The starting design was a 115-residue nanobody (VHH) directed at a MazF-family toxin from a toxin-antitoxin system of Secundilactobacillus malefermentans. Every structure and effect reported here was computed, not measured. Numbering is sequential along each chain and follows no antibody scheme.

Target sequence: MNEIVTVFIEYTEINGGKKRPALVYQRNEESLILLRITSHFENKSAKIKKQYYHIDKWEQANLAKESWIDVGSTETFPAHGLNLKVIGQLSLLDKVGLSKFIENFYHQ

Starting design: QVQLQESGGGLVQAGGSLRLSCAASGSISDRVIWTWYRQAPGKQREWVATMQRSGSVRYASSVEGRFTLSRDNAKNTVYLQMNSLKPEDTAVYYCNLLYRLEEYWGQGTQVTVSS

The two are predicted to dock like this:
């Protein structure tokens, strides 16, 4: 049974690597579904910009910078395959906005 | 709606090999994420391997070096090649596909490894 969860994390994979920010979008007991976050919007191609949702209340979510969620950057990790720390939560406004953005992006 | 069809399960002796397949029906316009899980009797379902949209693959430590996940995009099919099988690999194996942020599950296929 999948659960929609909209929390921001910093994570590394269990075997190490660079610390990365992401949105945990969905989870079940076995896996986490992540979307990438970026603060680097202006230099993206027009095609790539279409999959970037602008986070309205990024300060409220404890993000350090104006940020976007890349809804086309889906990755799936086992629930115990990441060293992670929750850093914030998506605002109610942005939960609604992201849901509509995802629907429009995939179902146009 | 996407539907998954698993095949290739069965009975095999320890040390043997088996290849599971999972084929997705329908038109898939984006790259997808494939995951295999397994569940032994009386245990929780456990993650086995994931192929990300990029083709990058990660394995559970219990199967790394013995199992290989590959795909055939033309057939919308993923394969799990299982070598050097052990009795501990006995389980129902489930295929999972993530497409456009929606998960799809196969029915499961039984793998039984005898000593």
């Amino acid at each position: 049974m999948n659960e929609i969860v909209t929390v921001f994390i910093e994570y590394t994979e269990i075997n190490g690597g660079k610390k990365r920010p992401a949105l945990v979008y969905q989870r079940n007991e076995e896996s986490l579904i992540l979307l990438r976050i970026t603060s680097h919007f202006e230099n993206k191609s027009a095609k790539i910009k279409k999959q970037y949702y602008h986070i309205d209340k990024w300060e409220q979510a404890n993000l350090a910078k104006e940020s976007w969620i890349d809804v086309g950057s889906t990755e799936t990790f086992p629930a115990h395959g990441l060293n992670l720390k929750v850093i914030g939560q998506l605002s109610l406004l942005d939960k609604v906005g992201l849901s509509k953005f995802i629907e429009n992006f995939y179902h146009q | 709606q996407v539907q998954l069809q698993e095949s290739g399960g069965g009975l095999v002796q320890a040390g043997g090999s088996l290849r599971l397949s999972c084929a997705a029906s329908g038109s898939i316009s984006d790259r997808v994420i494939w995951t295999w899980y397994r569940q032994a009797p009386g245990k929780q379902r456990e993650w086995v391997a994931t192929m990300q949209r990029s083709g990058s693959v990660r394995y559970a430590s219990s199967v790394e070096g013995r199992f290989t996940l590959s795909r055939d995009n033309a057939k919308n099919t993923v394969y799990l090649q299982m070598n050097s099988l052990k009795p501990e690999d006995t389980a129902v194996y489930y295929c999972n596909l993530l497409y456009r942020l929606e998960e799809y599950w196969g029915q499961g296929t039984q793998v039984t490894v005898s000593s």

The nanobody lay against the target strand running from T74 to P78. Binder I33 in CDR1 and Q52 in CDR2 met this strand, and framework W47 rested on P78. Nearby, binder R53 hydrogen-bonded to the backbone of target G72, R58 formed a salt bridge with target E13, and framework Y37 touched target E30 and S31. CDR3 covered the neighboring surface, with L98 on target I33 and T74, R100 on target Y106, L101 among target Y25, T74, I102 and Y106, and E103 hydrogen-bonded to target N2 and N28.

## Trial 1: position 50

The first edit was T50->I in CDR2, where the threonine only grazed target T76. The variant ranked higher than the starting design and became the parent sequence. Isoleucine packed against target T76, F77 and P78, although binder Y37 lost its contact with target E30. A larger nonpolar side chain probably covered this stretch of strand better in this setting.

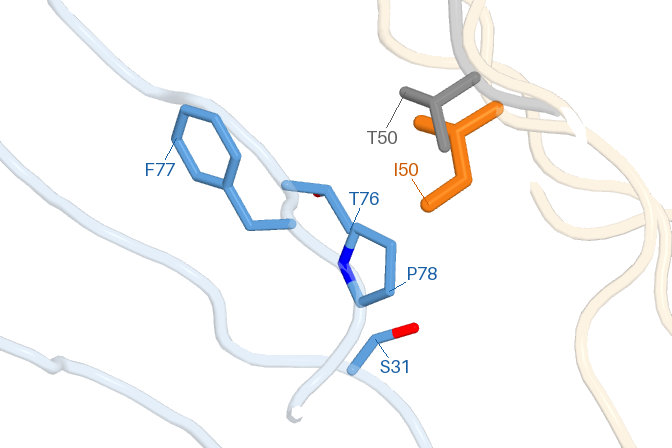
Close-up of T50->I with target S31, T76, F77 and P78, showing the old side chain in gray, the new one in orange and the target's residues in blue. Dashes in these pictures mark polar contacts in a single prediction; the text counts only contacts that most of the models share.

## Trial 2: position 33

I33->A shortened the CDR1 residue that lay across target T74, E75 and T76. This was expected to reduce affinity greatly, and the parent sequence was kept. Alanine retained only a faint contact with T76. The likely cause was lost packing, since a lone methyl group cannot span the strand as isoleucine did.

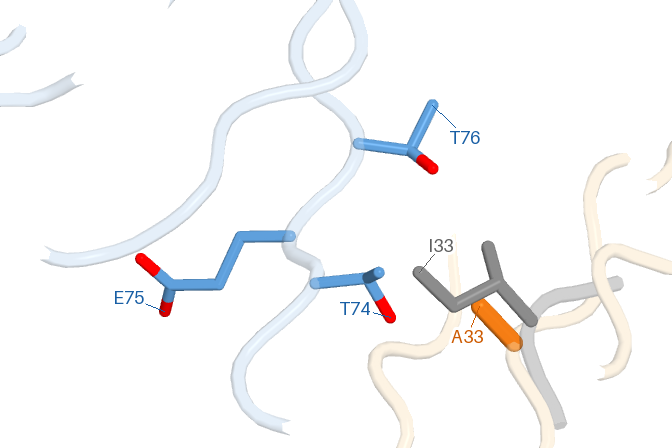
Close-up of I33->A with target T74, E75 and T76.

## Trial 3: positions 53 and 103

R53->N + E103->H changed CDR2 and CDR3 together. The arginine had hydrogen-bonded to the backbone of target G72 and T74, while the glutamate had bonded to target N2 and N28 and packed on target I33. The pair came out ahead in the prediction and was carried forward.

Binder N53 made no stable contact, but binder R31 now bonded to the G72 backbone, and framework R45 gained a salt bridge with target E30. H103 hydrogen-bonded to target N2 and Q26 and packed on N2 and I33. Either edit could have supplied the gain.

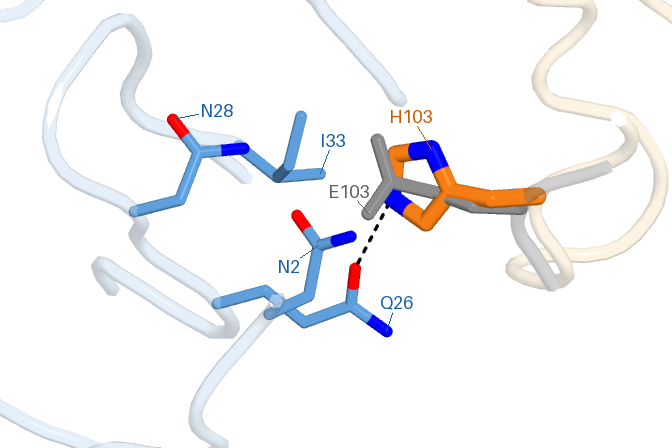
Close-up of E103->H with target N2, Q26, N28 and I33.

## Trial 4: positions 58 and 102

In R58->K + E102->P, the CDR2 arginine had paired with target E13 and leaned on F77, and the CDR3 glutamate had just brushed target H107. The variant ranked far lower and was dropped. It could not be placed reliably on the target, so there were no new contacts to interpret. Proline may have distorted CDR3, or lysine may have been a poor substitute for arginine's flat, charged group.

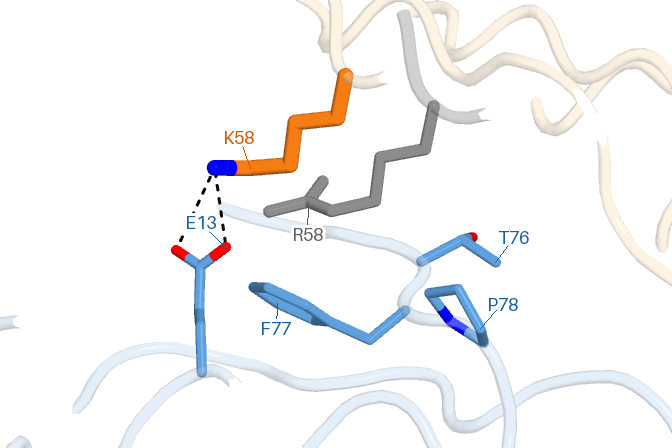
Close-up of R58->K with target E13, T76, F77 and P78.

## Trial 5: positions 52, 99 and 103

Next came Q52->R + Y99->F + H103->E. Binder Q52 had packed on target E75 and bonded to the T76 backbone, Y99 had no lasting contact, and H103 had touched target N2, Q26 and I33. In the prediction this combination fell far behind the parent sequence, which stayed. The binding arrangement was again uncertain. Replacing two interface residues at once was a plausible cause, but no single edit could be blamed.

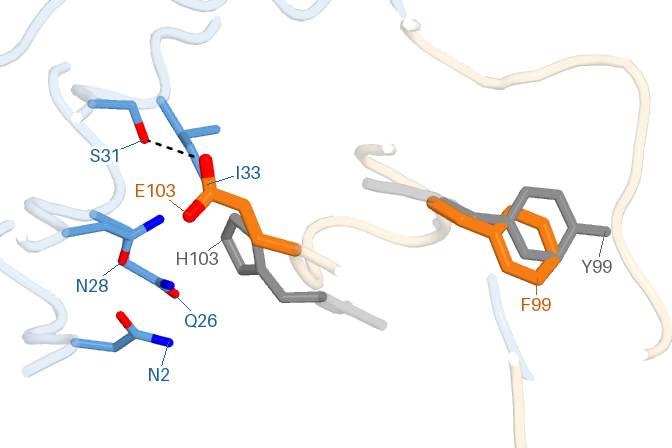
Close-up of H103->E and Y99->F with target N2, Q26, N28, S31 and I33.

## Trial 6: positions 58 and 59

R58->Q + Y59->R replaced the arginine that met target E13 and F77, along with a CDR2 tyrosine that had no regular contact. The ranking was essentially unchanged, and neither edit was adopted. Q58 still packed on F77 but lost the salt bridge, while R59 did not engage the target. The bridge thus seemed dispensable in this parent sequence, unless the second edit offset its loss.

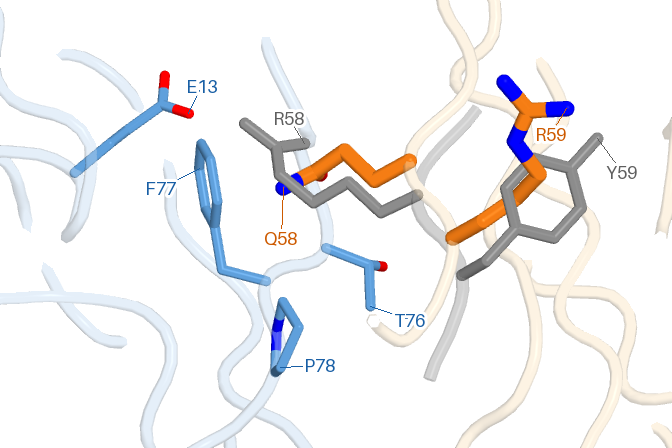
Close-up of R58->Q and Y59->R with target E13, T76, F77 and P78.

## Trial 7: positions 50, 53 and 99

I50->T + N53->Q + Y99->F restored the original residue at 50, where isoleucine had been packing on target T76 and P78. Neither binder N53 nor Y99 had a stable contact. Together the edits were expected to enhance affinity, and this variant became the parent sequence.

T50 again only grazed T76, Q53 lightly touched target G72, S73 and T74, and F99 stayed out of contact. Binder R31 gained a hydrogen bond to target Q51 and R58 packed against target E13, while Y37, L98 and R100 each lost a contact. A small resettling of the interface may have helped, but no edit could be credited alone. The earlier advantage of isoleucine at 50 may have depended on its neighbors, or been outweighed here.

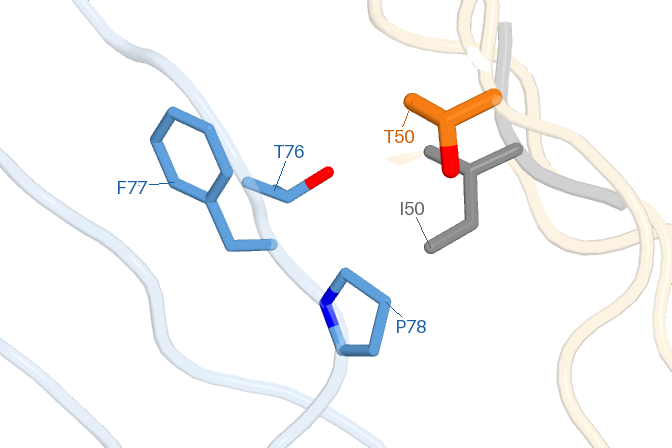
Close-up of I50->T with target T76, F77 and P78.

## Trial 8: positions 50, 53 and 103

T50->Y + Q53->N + H103->E altered two residues in light contact with the target's G72 to T76 stretch, plus the histidine that bonded to target Q26 and packed on target I33. The result ranked far below the parent sequence and was set aside. Y50 packed on target F77 and P78, N53 skimmed G72 and T74, and E103 bonded to N2 and N28. Binder R45 and R58 lost packing on target E30 and E13, respectively. The bulky tyrosine may have shifted the interface, though its effect was not isolated.

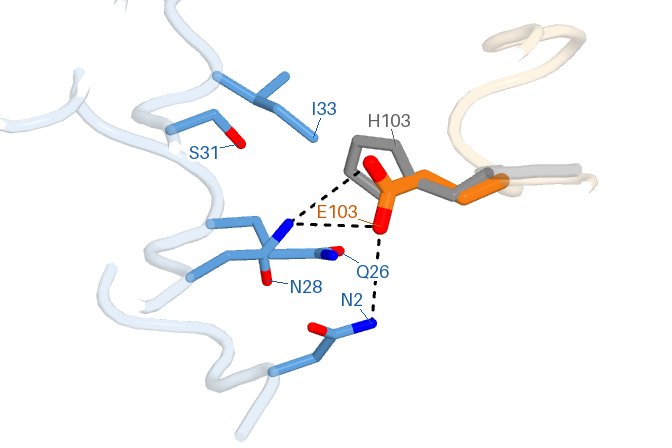
Close-up of H103->E with target N2, Q26, N28, S31 and I33.

## Trial 9: position 52

Q52->L exchanged the glutamine that rested on target E75 and hydrogen-bonded to the T76 backbone. A large reduction in affinity was expected, so glutamine stayed. Leucine made only marginal contact with both residues. It is similar in size but its side chain cannot form hydrogen bonds, which suggested that this strand edge needed a polar partner.

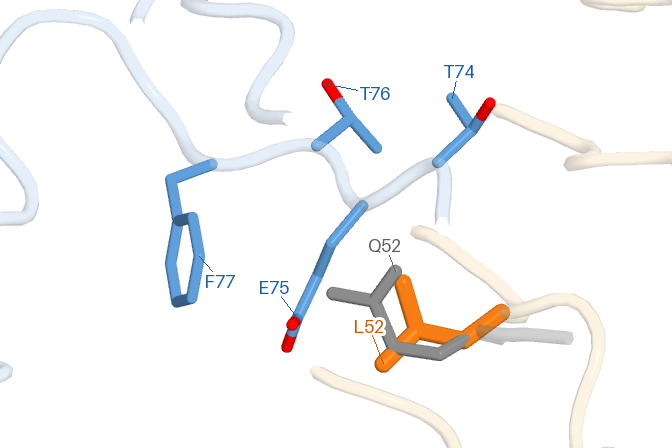
Close-up of Q52->L with target T74, E75, T76 and F77.

## Trial 10: positions 53 and 58

With Q53->E + R58->Q, the residues replaced were the glutamine beside target G72 to T74 and the arginine that packed on target E13 and F77 and paired with E13. The variant came out far behind in the prediction and was not kept. Both new side chains touched the target only lightly, the salt bridge disappeared, and binder R31 lost its bond to target Q51. Because Q58 had been tolerated in trial 6, suspicion fell on the added negative charge, although R58 may have mattered more in this parent sequence.

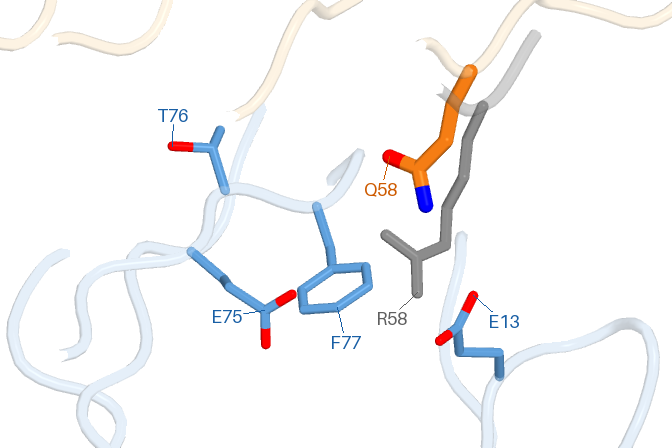
Close-up of R58->Q with target E13, E75, T76 and F77.

## Trial 11: position 50

T50->Q lengthened the side chain that just reached target T76. It ranked much lower, leaving the parent sequence in place. Glutamine both packed on and hydrogen-bonded to T76, but binder R45, R58 and H103 lost packing on target E30, E13 and I33, respectively. Since isoleucine had been accommodated earlier, size alone was an unlikely explanation. Fitting a long polar group here may have cost more than its new bond returned.

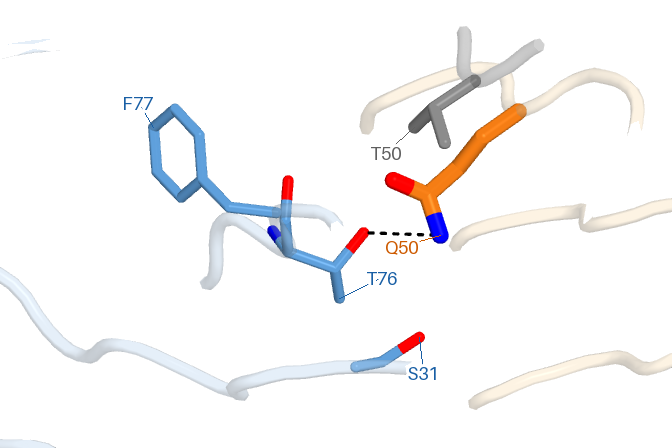
Close-up of T50->Q with target S31, T76 and F77.

## Trial 12: positions 53 and 103

Q53->E + H103->F replaced the light contact with target G72 to T74 and the histidine on target Q26 and I33. The edits were expected to reduce affinity sharply and were discarded. F103 packed on target N2 and I33 but could not bond to Q26. E53 skimmed G72 and T74, and the bond from binder R31 to target Q51 vanished, as in trial 10. Glutamate may have been unwelcome near backbone carbonyls and target E75, but it was never tested alone.

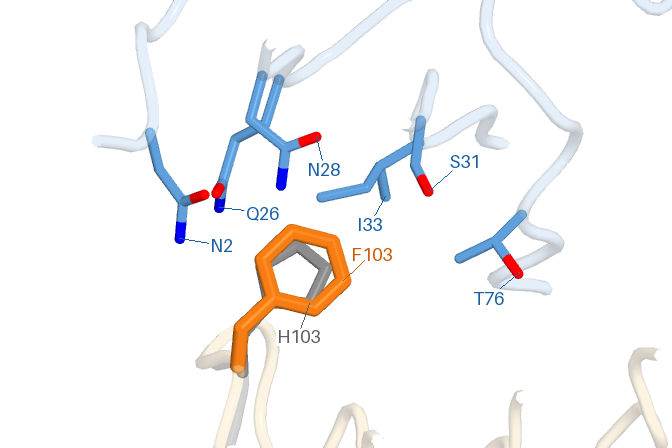
Close-up of H103->F with target N2, Q26, N28, S31, I33 and T76.

## Trial 13: positions 58 and 98

R58->T + L98->F shortened the arginine on target E13 and F77 and enlarged the CDR3 leucine on target I33. The prediction put this variant far behind, and the parent sequence stood. T58 had no stable contact. F98 packed on target I33 and T74, while binder L101 lost its own contact with T74. Either the vacancy at 58 or crowding within CDR3 could have been responsible.

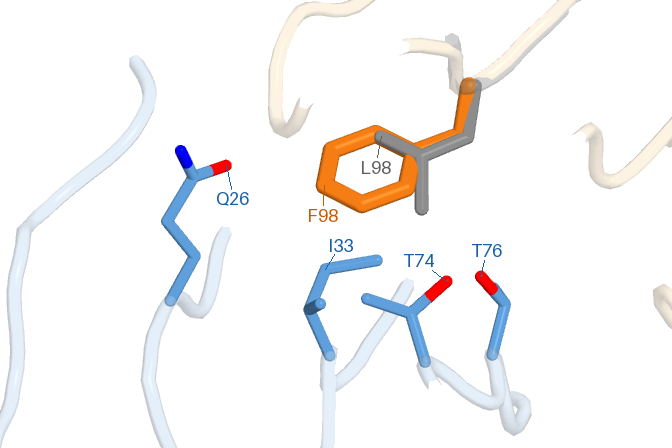
Close-up of L98->F with target Q26, I33, T74 and T76.

## Trial 14: position 103

H103->E was now tried alone, removing the ring that bonded to target Q26 and packed on target I33. It ranked lower, so histidine was retained. Glutamate kept the packing but bonded to target N28 instead, and binder R31 lost its bond to target Q51. A polar ring reaching Q26 apparently suited this site better than a carboxylate. The setback was smaller than in trial 8, implying that the other edits there had added to the loss.

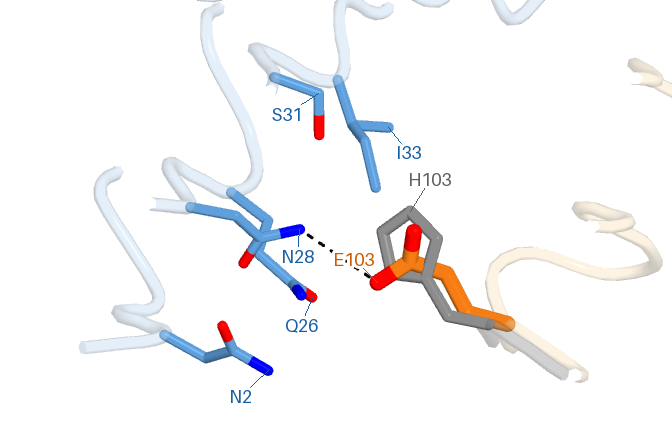
Close-up of H103->E with target N2, Q26, N28, S31 and I33.

## Trial 15: position 53

Q53->R returned the starting residue to a position that lightly touched target G72, S73 and T74. The variant was expected to reduce affinity substantially and was not adopted. Arginine bonded to the backbone of G72 and T74 and packed on S73, so its own contacts did not explain the result. It may have competed with binder R31, which also bonded to G72 and now lost its link to target Q51.

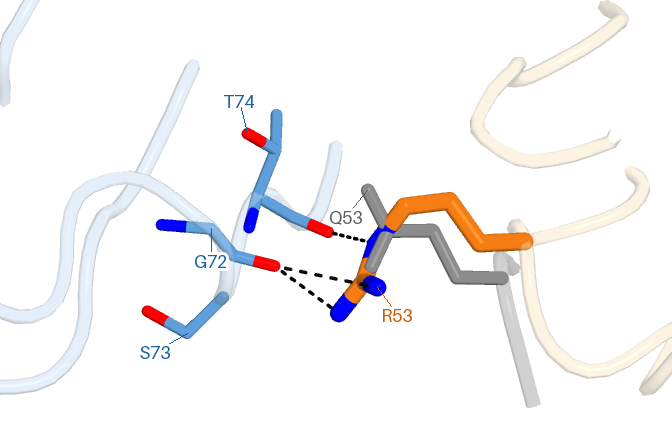
Close-up of Q53->R with target G72, S73 and T74.

## Trial 16: positions 31, 50 and 98

R31->I + T50->S + L98->I touched all three CDRs. The arginine had bonded to target Q51 and the G72 backbone, the threonine had grazed target T76, and the leucine had packed on target I33. This set came out far behind in the prediction and was dropped. No dependable placement emerged. Isoleucine could not reproduce the hydrogen bonds of R31, a plausible cause, though the other edits may have contributed.

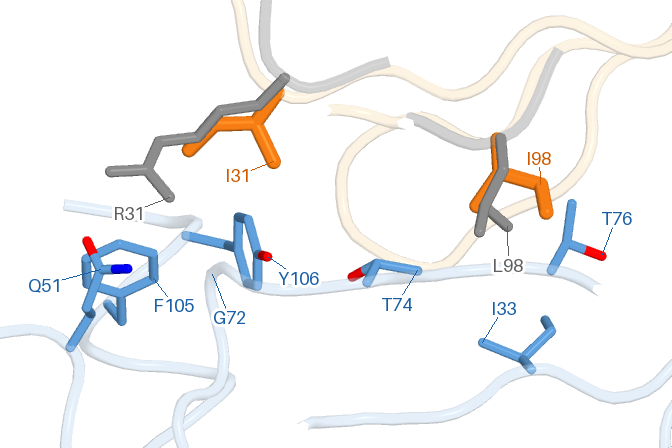
Close-up of L98->I and R31->I with target I33, Q51, G72, T74, T76, F105 and Y106.

## Trial 17: position 100

R100->I replaced the CDR3 arginine lying against target Y106 and H107. The variant ranked far lower than the parent sequence, which was kept. Isoleucine still packed on Y106 but no longer on H107. Arginine's length and flat, charged tip probably suited these two aromatic rings better than a short branched side chain.

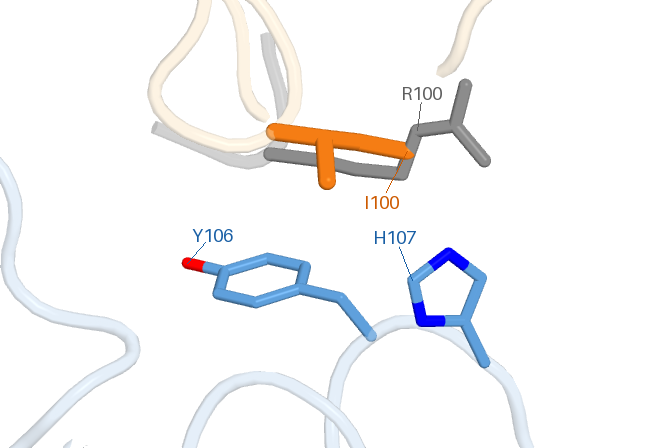
Close-up of R100->I with target Y106 and H107.

## What this target wants

The best design overall came from trial 7. It differed from the start by R53->Q + Y99->F + E103->H, ranked far higher, and had a confidently predicted interface.

Final design: QVQLQESGGGLVQAGGSLRLSCAASGSISDRVIWTWYRQAPGKQREWVATMQQSGSVRYASSVEGRFTLSRDNAKNTVYLQMNSLKPEDTAVYYCNLLFRLEHYWGQGTQVTVSS

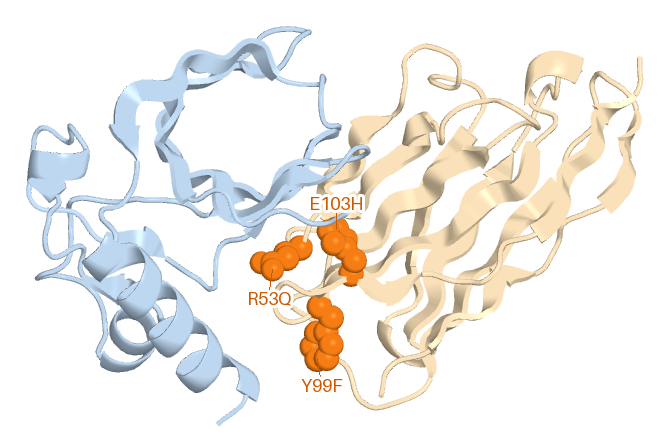
The whole final complex, with the target in pale blue, the binder in pale orange and the side chains that differ from the start as orange spheres.

Single edits gave the firmest guidance. Along the target's T74 to T76 strand, the predictions favored a substantial nonpolar side chain at binder position 33 and a glutamine at 52 that could bond to the backbone. In CDR3 they favored arginine at 100 against target Y106 and H107, and histidine at 103 against target Q26 and I33. Position 53 did best with a neutral amide, and position 50 accepted threonine or isoleucine.

Binder R31, R58 and L98 also carried contacts, but were only changed alongside other edits. L101, set among mostly nonpolar target residues, and framework Y37, R45 and W47 contributed untested packing.

The predictions disfavored shrinking binder position 33, making 52 or 100 nonpolar, and placing glutamine at 50, glutamate at 103 or arginine at 53. Glutamate at 53 was also suspect. Extra hydrogen bonds at 50 and 53 did not bring a higher ranking when contacts elsewhere were lost, so the predictions favored side chains that left the rest of the interface intact.